Target, a phage protein from Eubacteriales: MRITIKDESLIETLKEYAEIQGASTFQYTEDLLRKSISGLLAYKLVFLYHDGTQTEETHFYSPKDLAESVRAADFLLENPTKLFDGRRIIGWQVWQNGNLIEEKNKGERENE

Starting design, an 86-residue minibinder: MSEKAREKLDFAEELLDKLRENPGYMSPAQAIFLPLFISWSLEKGIITEEEYERLMELYFKAEEGDVEASRELVEFLLSVVKRARQ

Modelled complex:
Amino acid sequence: MRITIKDESLIETLKEYAEIQGASTFQYTEDLLRKSISGLLAYKLVFLYHDGTQTEETHFYSPKDLAESVRAADFLLENPTKLFDGRRIIGWQVWQNGNLIEEKNKGERENE
Amino acid sequence: MSEKAREKLDFAEELLDKLRENPGYMSPAQAIFLPLFISWSLEKGIITEEEYERLMELYFKAEEGDVEASRELVEFLLSVVKRARQ
């Protein structure tokens, strides 16, 4: 994929900051985008299990990748199926910057 | 077959097509969905216990980056999707 920046003022600013950091304009721009995406768009997906435990957070920097993972998690909620570790997902949560953005729950602990 | 079930099978095929394009590198969505789809297929009687064991073996190898296991997993699961649609 190629992206073209046409704003000459932005291009000059990027060149100046890259020079200050001792980096190429390309490398500086790529690092800036990576940091901005991590700080603004990084999402955490958490699964809740039938035994009251939850999974470590999975981090996403692409909204498409997050949405695909949520669609996969929704499959589990509609078709209750045990994972290899014997746990069953009963909900998921999406967090950003410590805020709960979205969630779905099918209930709390269930008898097995 | 319900519209919901059809949508899930369409999503399965979408993820499998993407894995076929980049075998040996499983995305987070694929890692979450594929073992669940395999388990669901067993529960619904679409696959046998022998097929389940083989598919899970392929899944673990594919998750670790095995390219040939990824290709075999994809072809096997696409055949499972076809069975589920019939």

The site on the target comprised a helical surface (Asp65, Glu68, Ser69, Arg71, Ala72, Ala73, Phe75, Leu76), strand residues Leu45, Phe47 and Phe60, and a loop from Asn79 to Phe84. All structures and outcomes here were computed from predicted interfaces, and none was measured. The starting design, which could not be placed reliably on the target, served as the first running best.

Round 1, F37V in binder helix 2. Predicted binding outlook: likely neutral. Val37 made no consistent contact with the target, and there was no reliable earlier pose for comparison. The mutation was not kept.

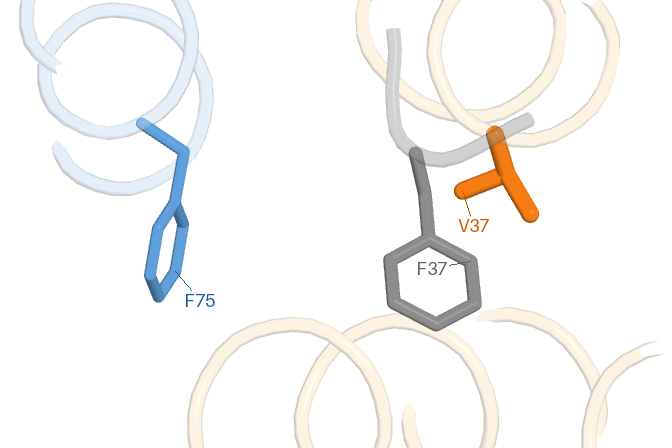
F37V with target Phe75, showing the old side chain in gray, the new one in orange and the target in blue. Each close-up shows one of several predicted models, with close polar atoms joined by dashes; the text counts only contacts that most of the models share.

In round 2, what E14F/I32A/F60M did to predicted binding was weaken it. The mutations touched all three binder helices, but with neither design docked convincingly, contacts could not explain the loss.

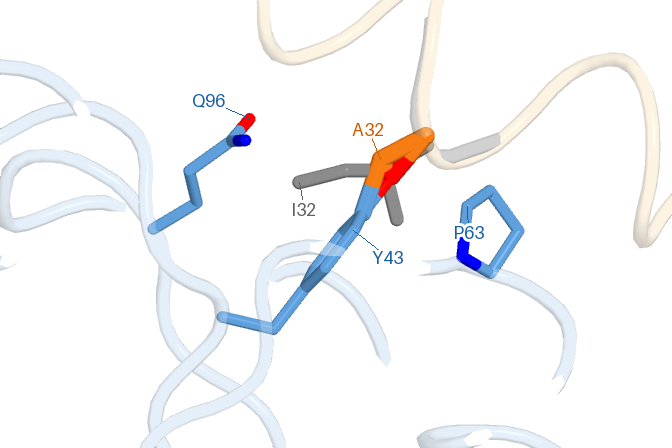
I32A with target Tyr43, Pro63 and Gln96, the old binder laid onto the new pose.

With E43D introduced in round 3, the binder's modelled affinity held about steady. This shortened an acidic side chain in helix 2 while preserving its charge. Placement remained uncertain, and the starting design stayed the running best.

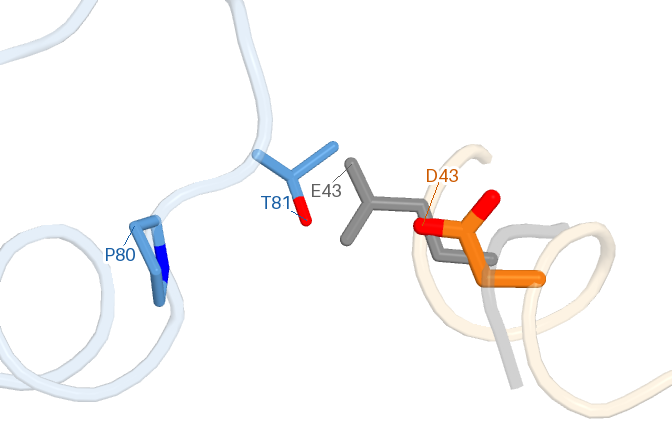
E43D with target Pro80 and Thr81.

Round 4, F11Q. Predicted binding outlook: likely negative. An aromatic ring in binder helix 1 became a polar amide, but neither version had a dependable pose from which to read a cause.

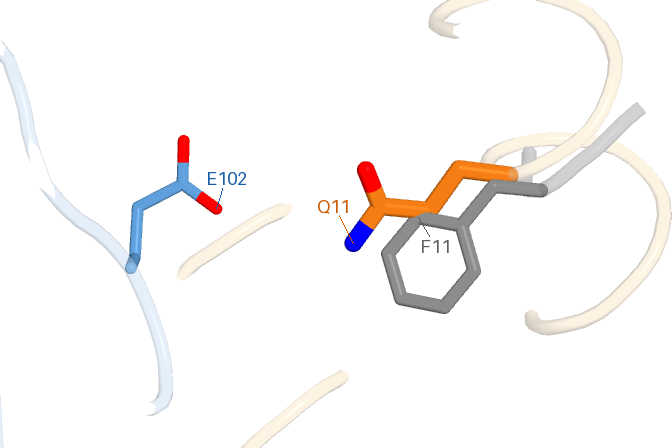
F11Q with target Glu102, the old binder laid onto the new pose.

In round 5, what M56K did to computed binding was strengthen it greatly. The binder now took a well-defined position, with Lys56 in helix 3 resting against target Phe84. Lysine can lay its carbon chain along a ring while leaving its charge in water, which may suit the edge of an interface, though this contact alone hardly explained so large a gain. The variant became the running best.

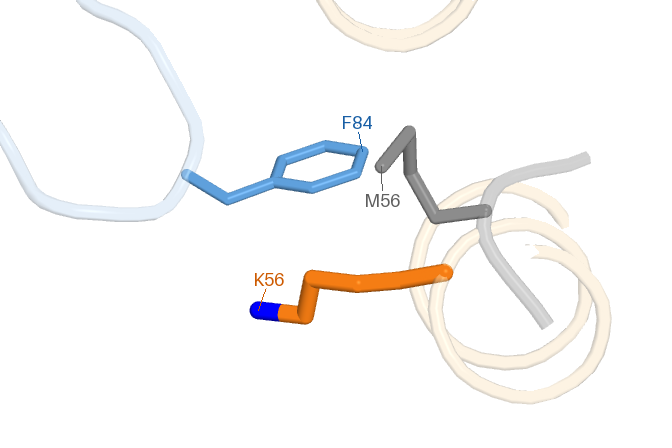
M56K with target Phe84.

With K8L/A29G/F60Y introduced in round 6, predicted affinity rose. In helix 1, Leu8 still lay against target Phe75 and replaced the lysine's hydrogen bond to target Asn79 with packing. In helix 2, Gly29 kept the backbone hydrogen bond to target Ser69 but gave up the alanine's contact with target Glu68. Tyr60 in helix 3 met target Phe84, as the phenylalanine had.

Around target Glu68, binder Ser27 gained a hydrogen bond, binder Phe11 lost contact, and the like charge of binder Glu14 was no longer close. No single mutation could be credited, and all three were carried forward.

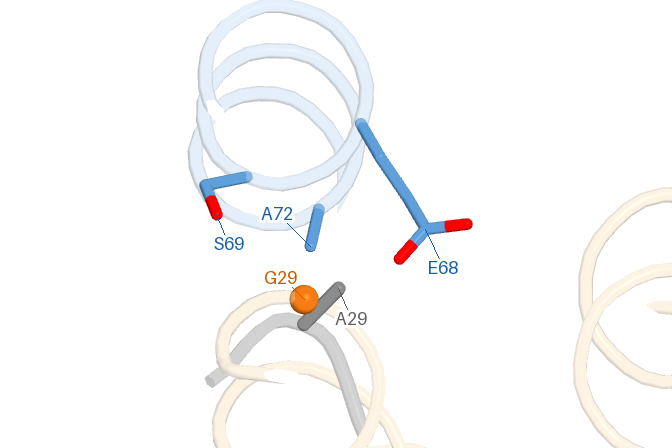
A29G with target Glu68, Ser69 and Ala72.

Round 7, P28K. Predicted binding outlook: likely neutral. At the start of binder helix 2, Pro28 had touched target Tyr61. Lys28 instead reached target Thr58 and Phe60 and hydrogen-bonded to the backbone of target His59. The exchange appeared to be an even one, and Pro28 stayed.

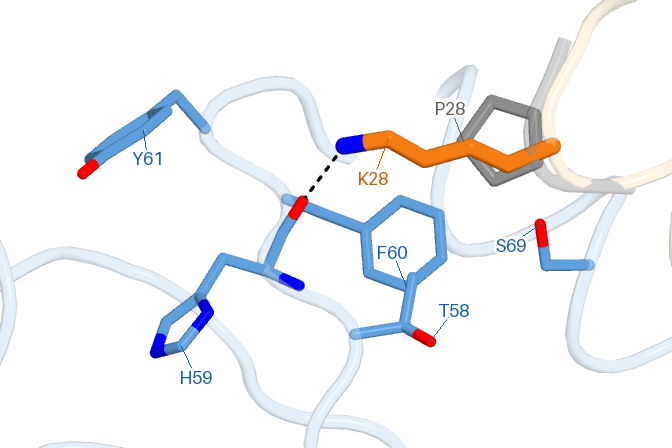
P28K with target Thr58, His59, Phe60 and Tyr61.

In round 8, K18E left modelled binding about as it was. A salt bridge from binder helix 1 to target Glu68 gave way to neighbouring negative charges. The contacts did not explain why this cost so little, although water may have screened the pair. Lys18 was retained.

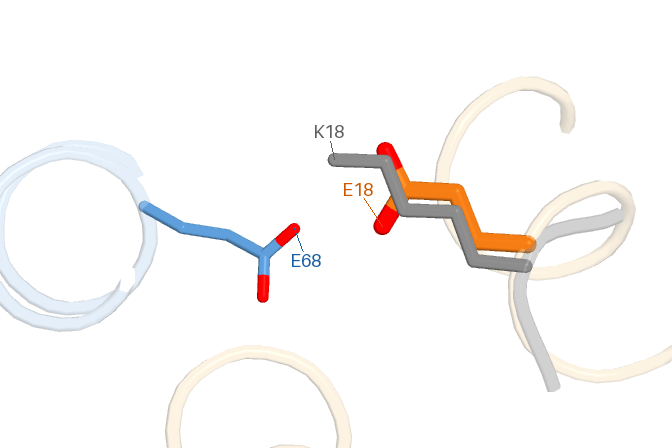
K18E with target Glu68.

With G29A introduced in round 9, expected affinity held roughly steady. The restored alanine touched target Glu68 and Ser69 and kept the backbone hydrogen bond to the latter. Binder Ser27 lost its bond to target Glu68, and binder Glu14 again sat near that acid. This reversal suggested that the gain in round 6 owed more to K8L, F60Y or both. Gly29 remained in the running best.

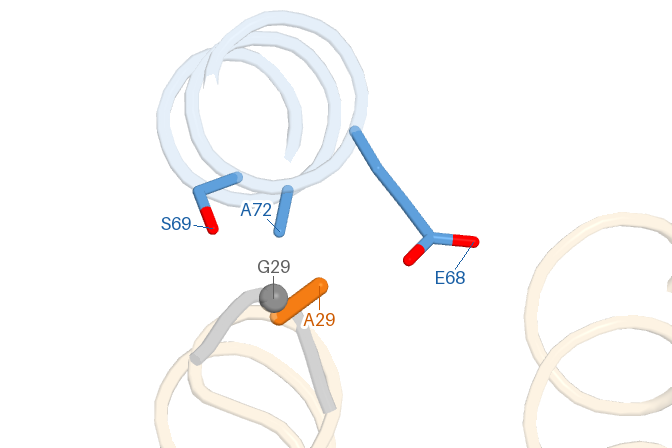
G29A with target Glu68, Ser69 and Ala72.

Round 10, E7R/F11N/I32A. Predicted binding outlook: likely strongly negative. Binder Glu7 had leaned on target Phe75, Phe11 had covered target Arg71, Ala72 and Phe75, and Ile32 had nestled among target Phe47, Ser69, Ala72 and Leu76. The variant had no trustworthy placement. Removing so much hydrophobic bulk was a plausible cause, but the mutations' shares could not be separated.

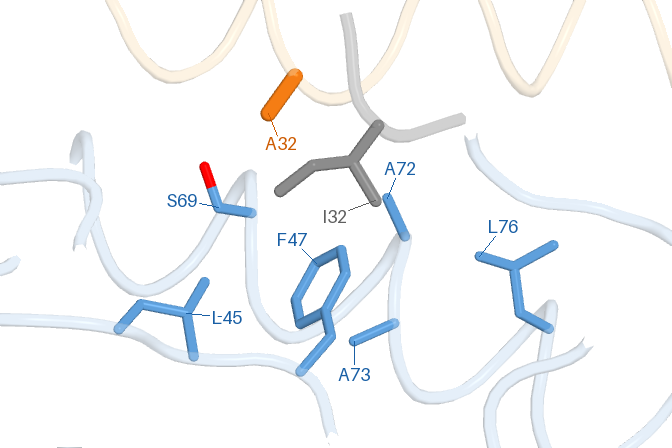
I32A with target Phe47, Ser69, Ala72 and Leu76.

In round 11, what E43Q/K56I/Y59W did to predicted binding was weaken it. Gln43 preserved the glutamate's hydrogen bond to target Thr81, while Ile56 and Trp59 in helix 3 met target Phe84 like their predecessors. The unchanged partners offered no explanation, and the set was dropped.

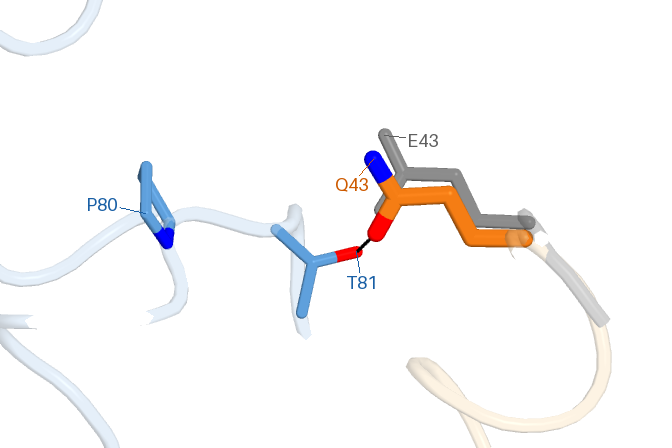
E43Q with target Pro80 and Thr81.

With L36R introduced in round 12, computed affinity fell. Leu36 in helix 2 had sat against target Phe75 and Leu76, whereas Arg36 left the ring and lay along target Leu76, Leu83 and Ile89. Binder Ile32 lost target Leu76, binder Phe33 traded target Phe75 for Ala72 and Leu76, and binder Trp40 reached target Thr81. The new contacts probably could not pay for placing a charge among nonpolar side chains.

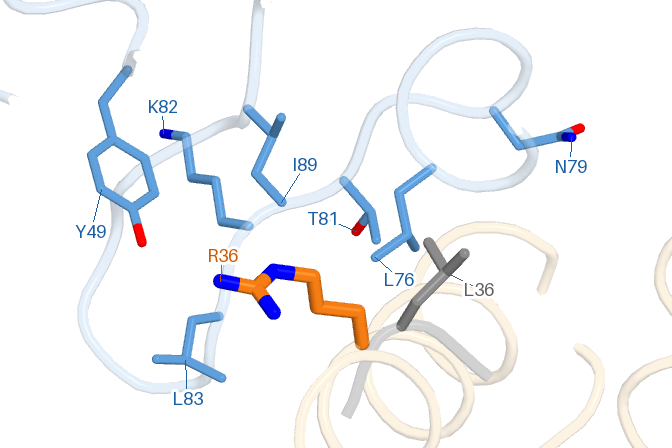
L36R with target Leu76, Thr81, Leu83 and Ile89.

Round 13, F11R/E14M/L15R. Predicted binding outlook: likely very negative. Binder helix 1 gave up the Phe11 ring, the salt bridge from Glu14 to target Arg71 and the packing of Leu15 against target Glu68, and no reliable pose remained. New arginines near target Arg71 may have added repulsion to the lost packing.

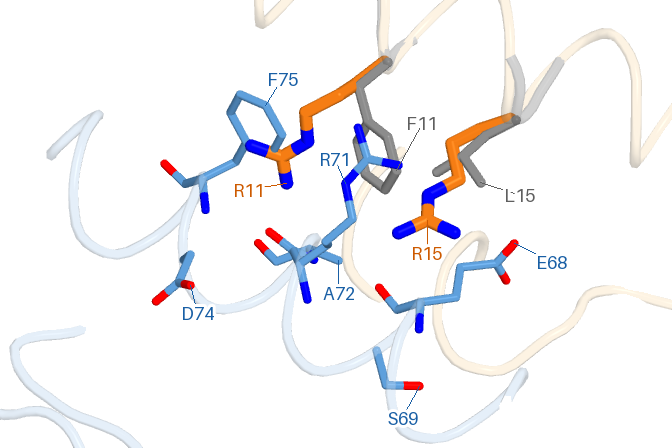
F11R and L15R with target Glu68, Arg71, Ala72 and Phe75, the variant laid onto the earlier design's pose.

In round 14, what F11L did to modelled binding was weaken it sharply. Leu11 still reached target Arg71 and Phe75 but no longer Ala72, which binder Phe33 now touched. Hydrophobic character alone therefore seemed insufficient at position 11. A broad, flat ring probably filled the space over the small target alanine better than a branched chain could.

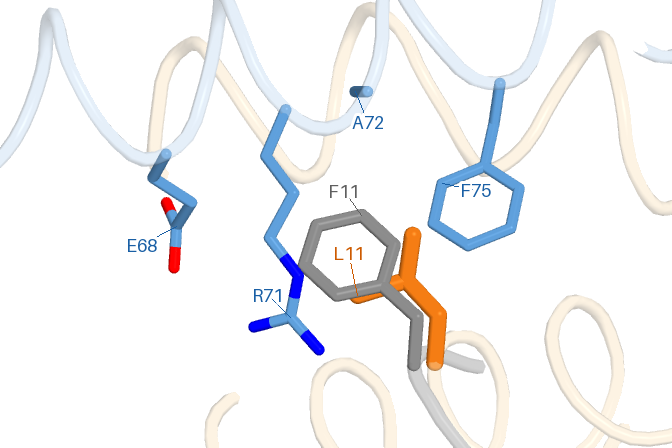
F11L with target Arg71, Ala72 and Phe75.

With L8N introduced in round 15, predicted affinity fell steeply. Leu8 had rested on target Phe75 and Asn79, while Asn8 kept the former and hydrogen-bonded to target Arg71. Binder Glu7 and Phe11 both lost target Phe75, binder Ile32 lost target Leu76, and binder Lys4 came near the like charge of target Arg71. Fresh packing of Phe11 on target Glu68 and Phe33 on target Ala72 did not compensate. The hydrogen bond was apparently worth less than the nonpolar cover around target Phe75.

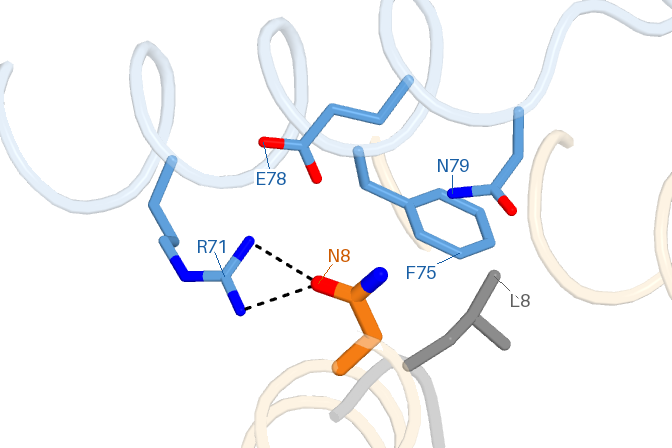
L8N with target Arg71, Phe75 and Asn79.

Round 16, L36F. Predicted binding outlook: likely positive. Phe36 kept the leucine's contacts with target Phe75 and Leu76 and extended to Asn79 and Thr81 in the target loop, while binder Phe33 gained target Ala72. The larger ring seemed to span helix and loop without bringing a polar group into the patch. This variant became the running best.

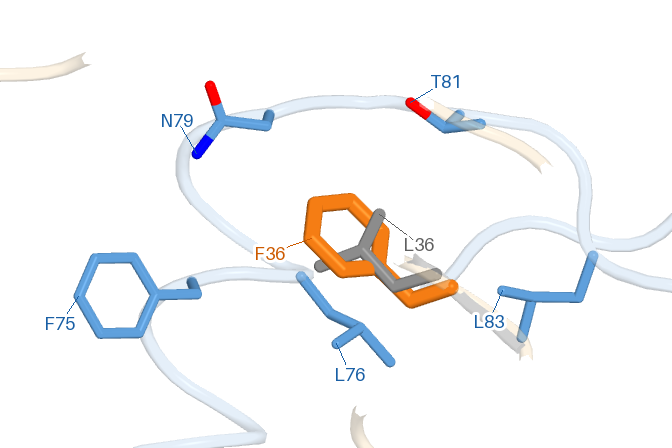
L36F with target Phe75, Leu76, Asn79 and Thr81.

In round 17, E7F/L8R/L15M weakened computed binding severely. Binder Glu7 and Leu8 had both touched target Phe75, and Leu15 had touched target Glu68. The variant could not be docked with confidence. Losing Leu8 may have mattered, as in round 15, but lysine there had once allowed a clear pose, so the new charge was not an obvious explanation by itself.

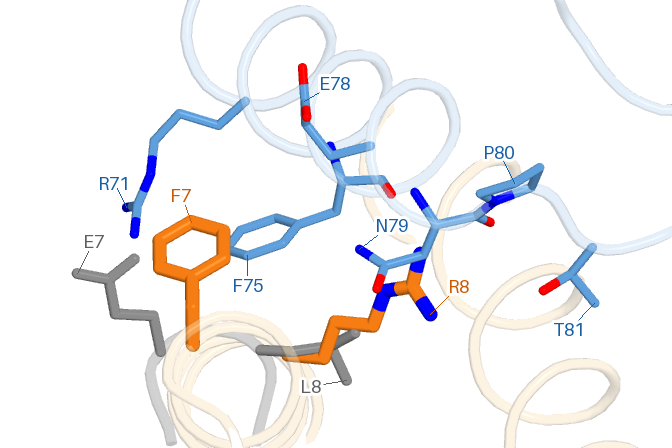
L8R and E7F with target Arg71, Phe75 and Asn79, the variant laid onto the earlier design's pose.

With F36Q introduced in round 18, expected affinity dropped a long way. Gln36 kept target Leu76 and Thr81 and reached Leu83, but lost Phe75 and Asn79. Binder Ile32 came away from target Leu76, and binder Phe33 from target Phe75. Arginine had caused those same neighbouring losses, suggesting that a nonpolar residue at position 36 supported the packing around it.

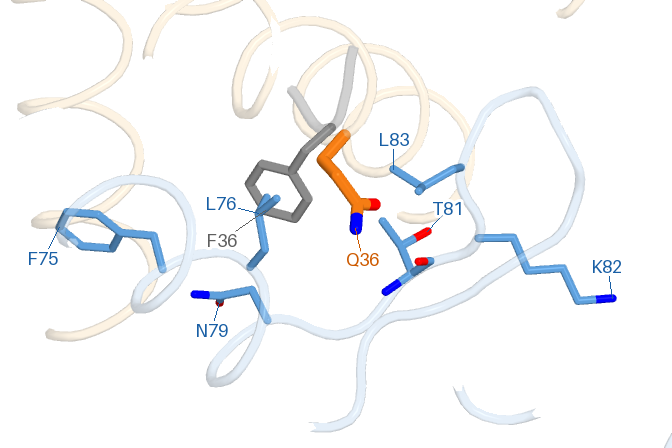
F36Q with target Phe75, Leu76, Asn79, Thr81 and Leu83.

Round 19, E7F/L15W/P35D. Predicted binding outlook: likely strongly negative. The binder shifted, with position 7 moving from target Phe75 to Arg71, and Trp15 only grazing target Ser69 where leucine had met Glu68. Asp35 in helix 2 kept the proline's contact with target Phe84, hydrogen-bonded to that residue's backbone and touched target Leu83.

Meanwhile, binder Glu14 lost its salt bridge to target Arg71 and approached target Glu68, and binder Ser27 and Gly29 lost their hydrogen bonds to target Glu68 and Ser69. The disruption along the target helix presumably outweighed any gain at the loop, and the set was discarded.

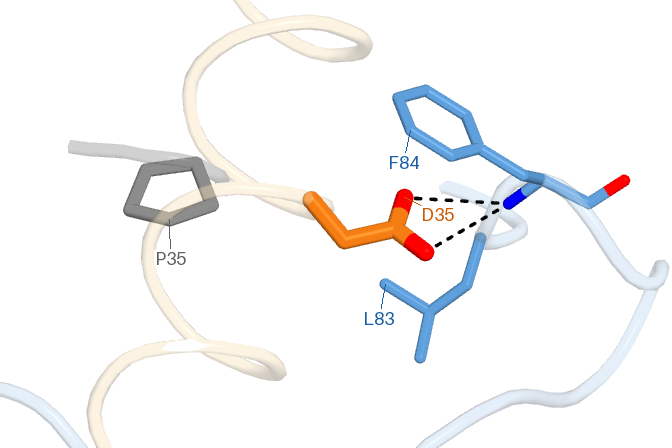
P35D with target Leu83 and Phe84.

The best design overall came from round 16 and carried K8L/A29G/L36F/M56K/F60Y. It had a confidently modelled interface and was predicted to bind far better than the start.

Final sequence: MSEKARELLDFAEELLDKLRENPGYMSPGQAIFLPFFISWSLEKGIITEEEYERLKELYYKAEEGDVEASRELVEFLLSVVKRARQ

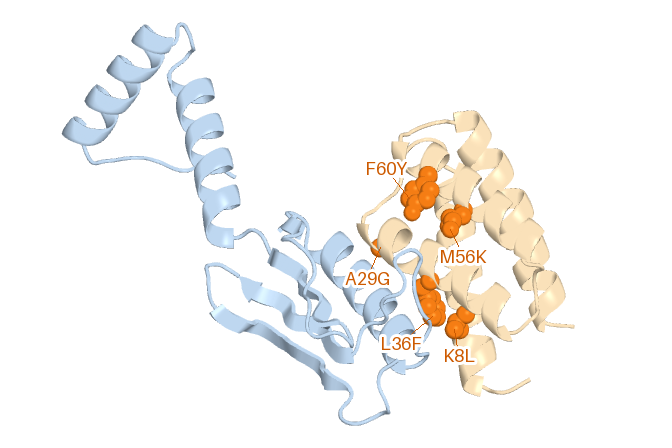
The whole final complex, with the target in pale blue, the binder in pale orange and side chains that differ from the start as orange spheres.

Above all, the predictions favored close nonpolar cover over target Ala72, Phe75 and Leu76. On the binder, this meant phenylalanine at positions 11 and 36, where it outperformed leucine in both cases, and leucine at position 8. Binder Ile32 and Phe33 completed the patch, though neither was tested alone. Around target Phe84, the favored design placed Pro35, Ile38, Tyr52, Lys56, Tyr59 and Tyr60, and lysine at position 56 was the single change that first gave a defined pose.

Polar links bordered this core, running from binder Glu14 to target Arg71, Lys18 and Ser27 to target Glu68, the Gly29 backbone to target Ser69, Ser39 to the target Lys82 backbone, and Glu43 to target Thr81. Binder positions 18, 28 and 29 tolerated the substitutions tried, so even a salt bridge could be dispensable. The predictions disfavored arginine or glutamine at position 36, a smaller or polar side chain at 11, asparagine at 8, and more generally any new contact gained at the expense of packing around target Phe75.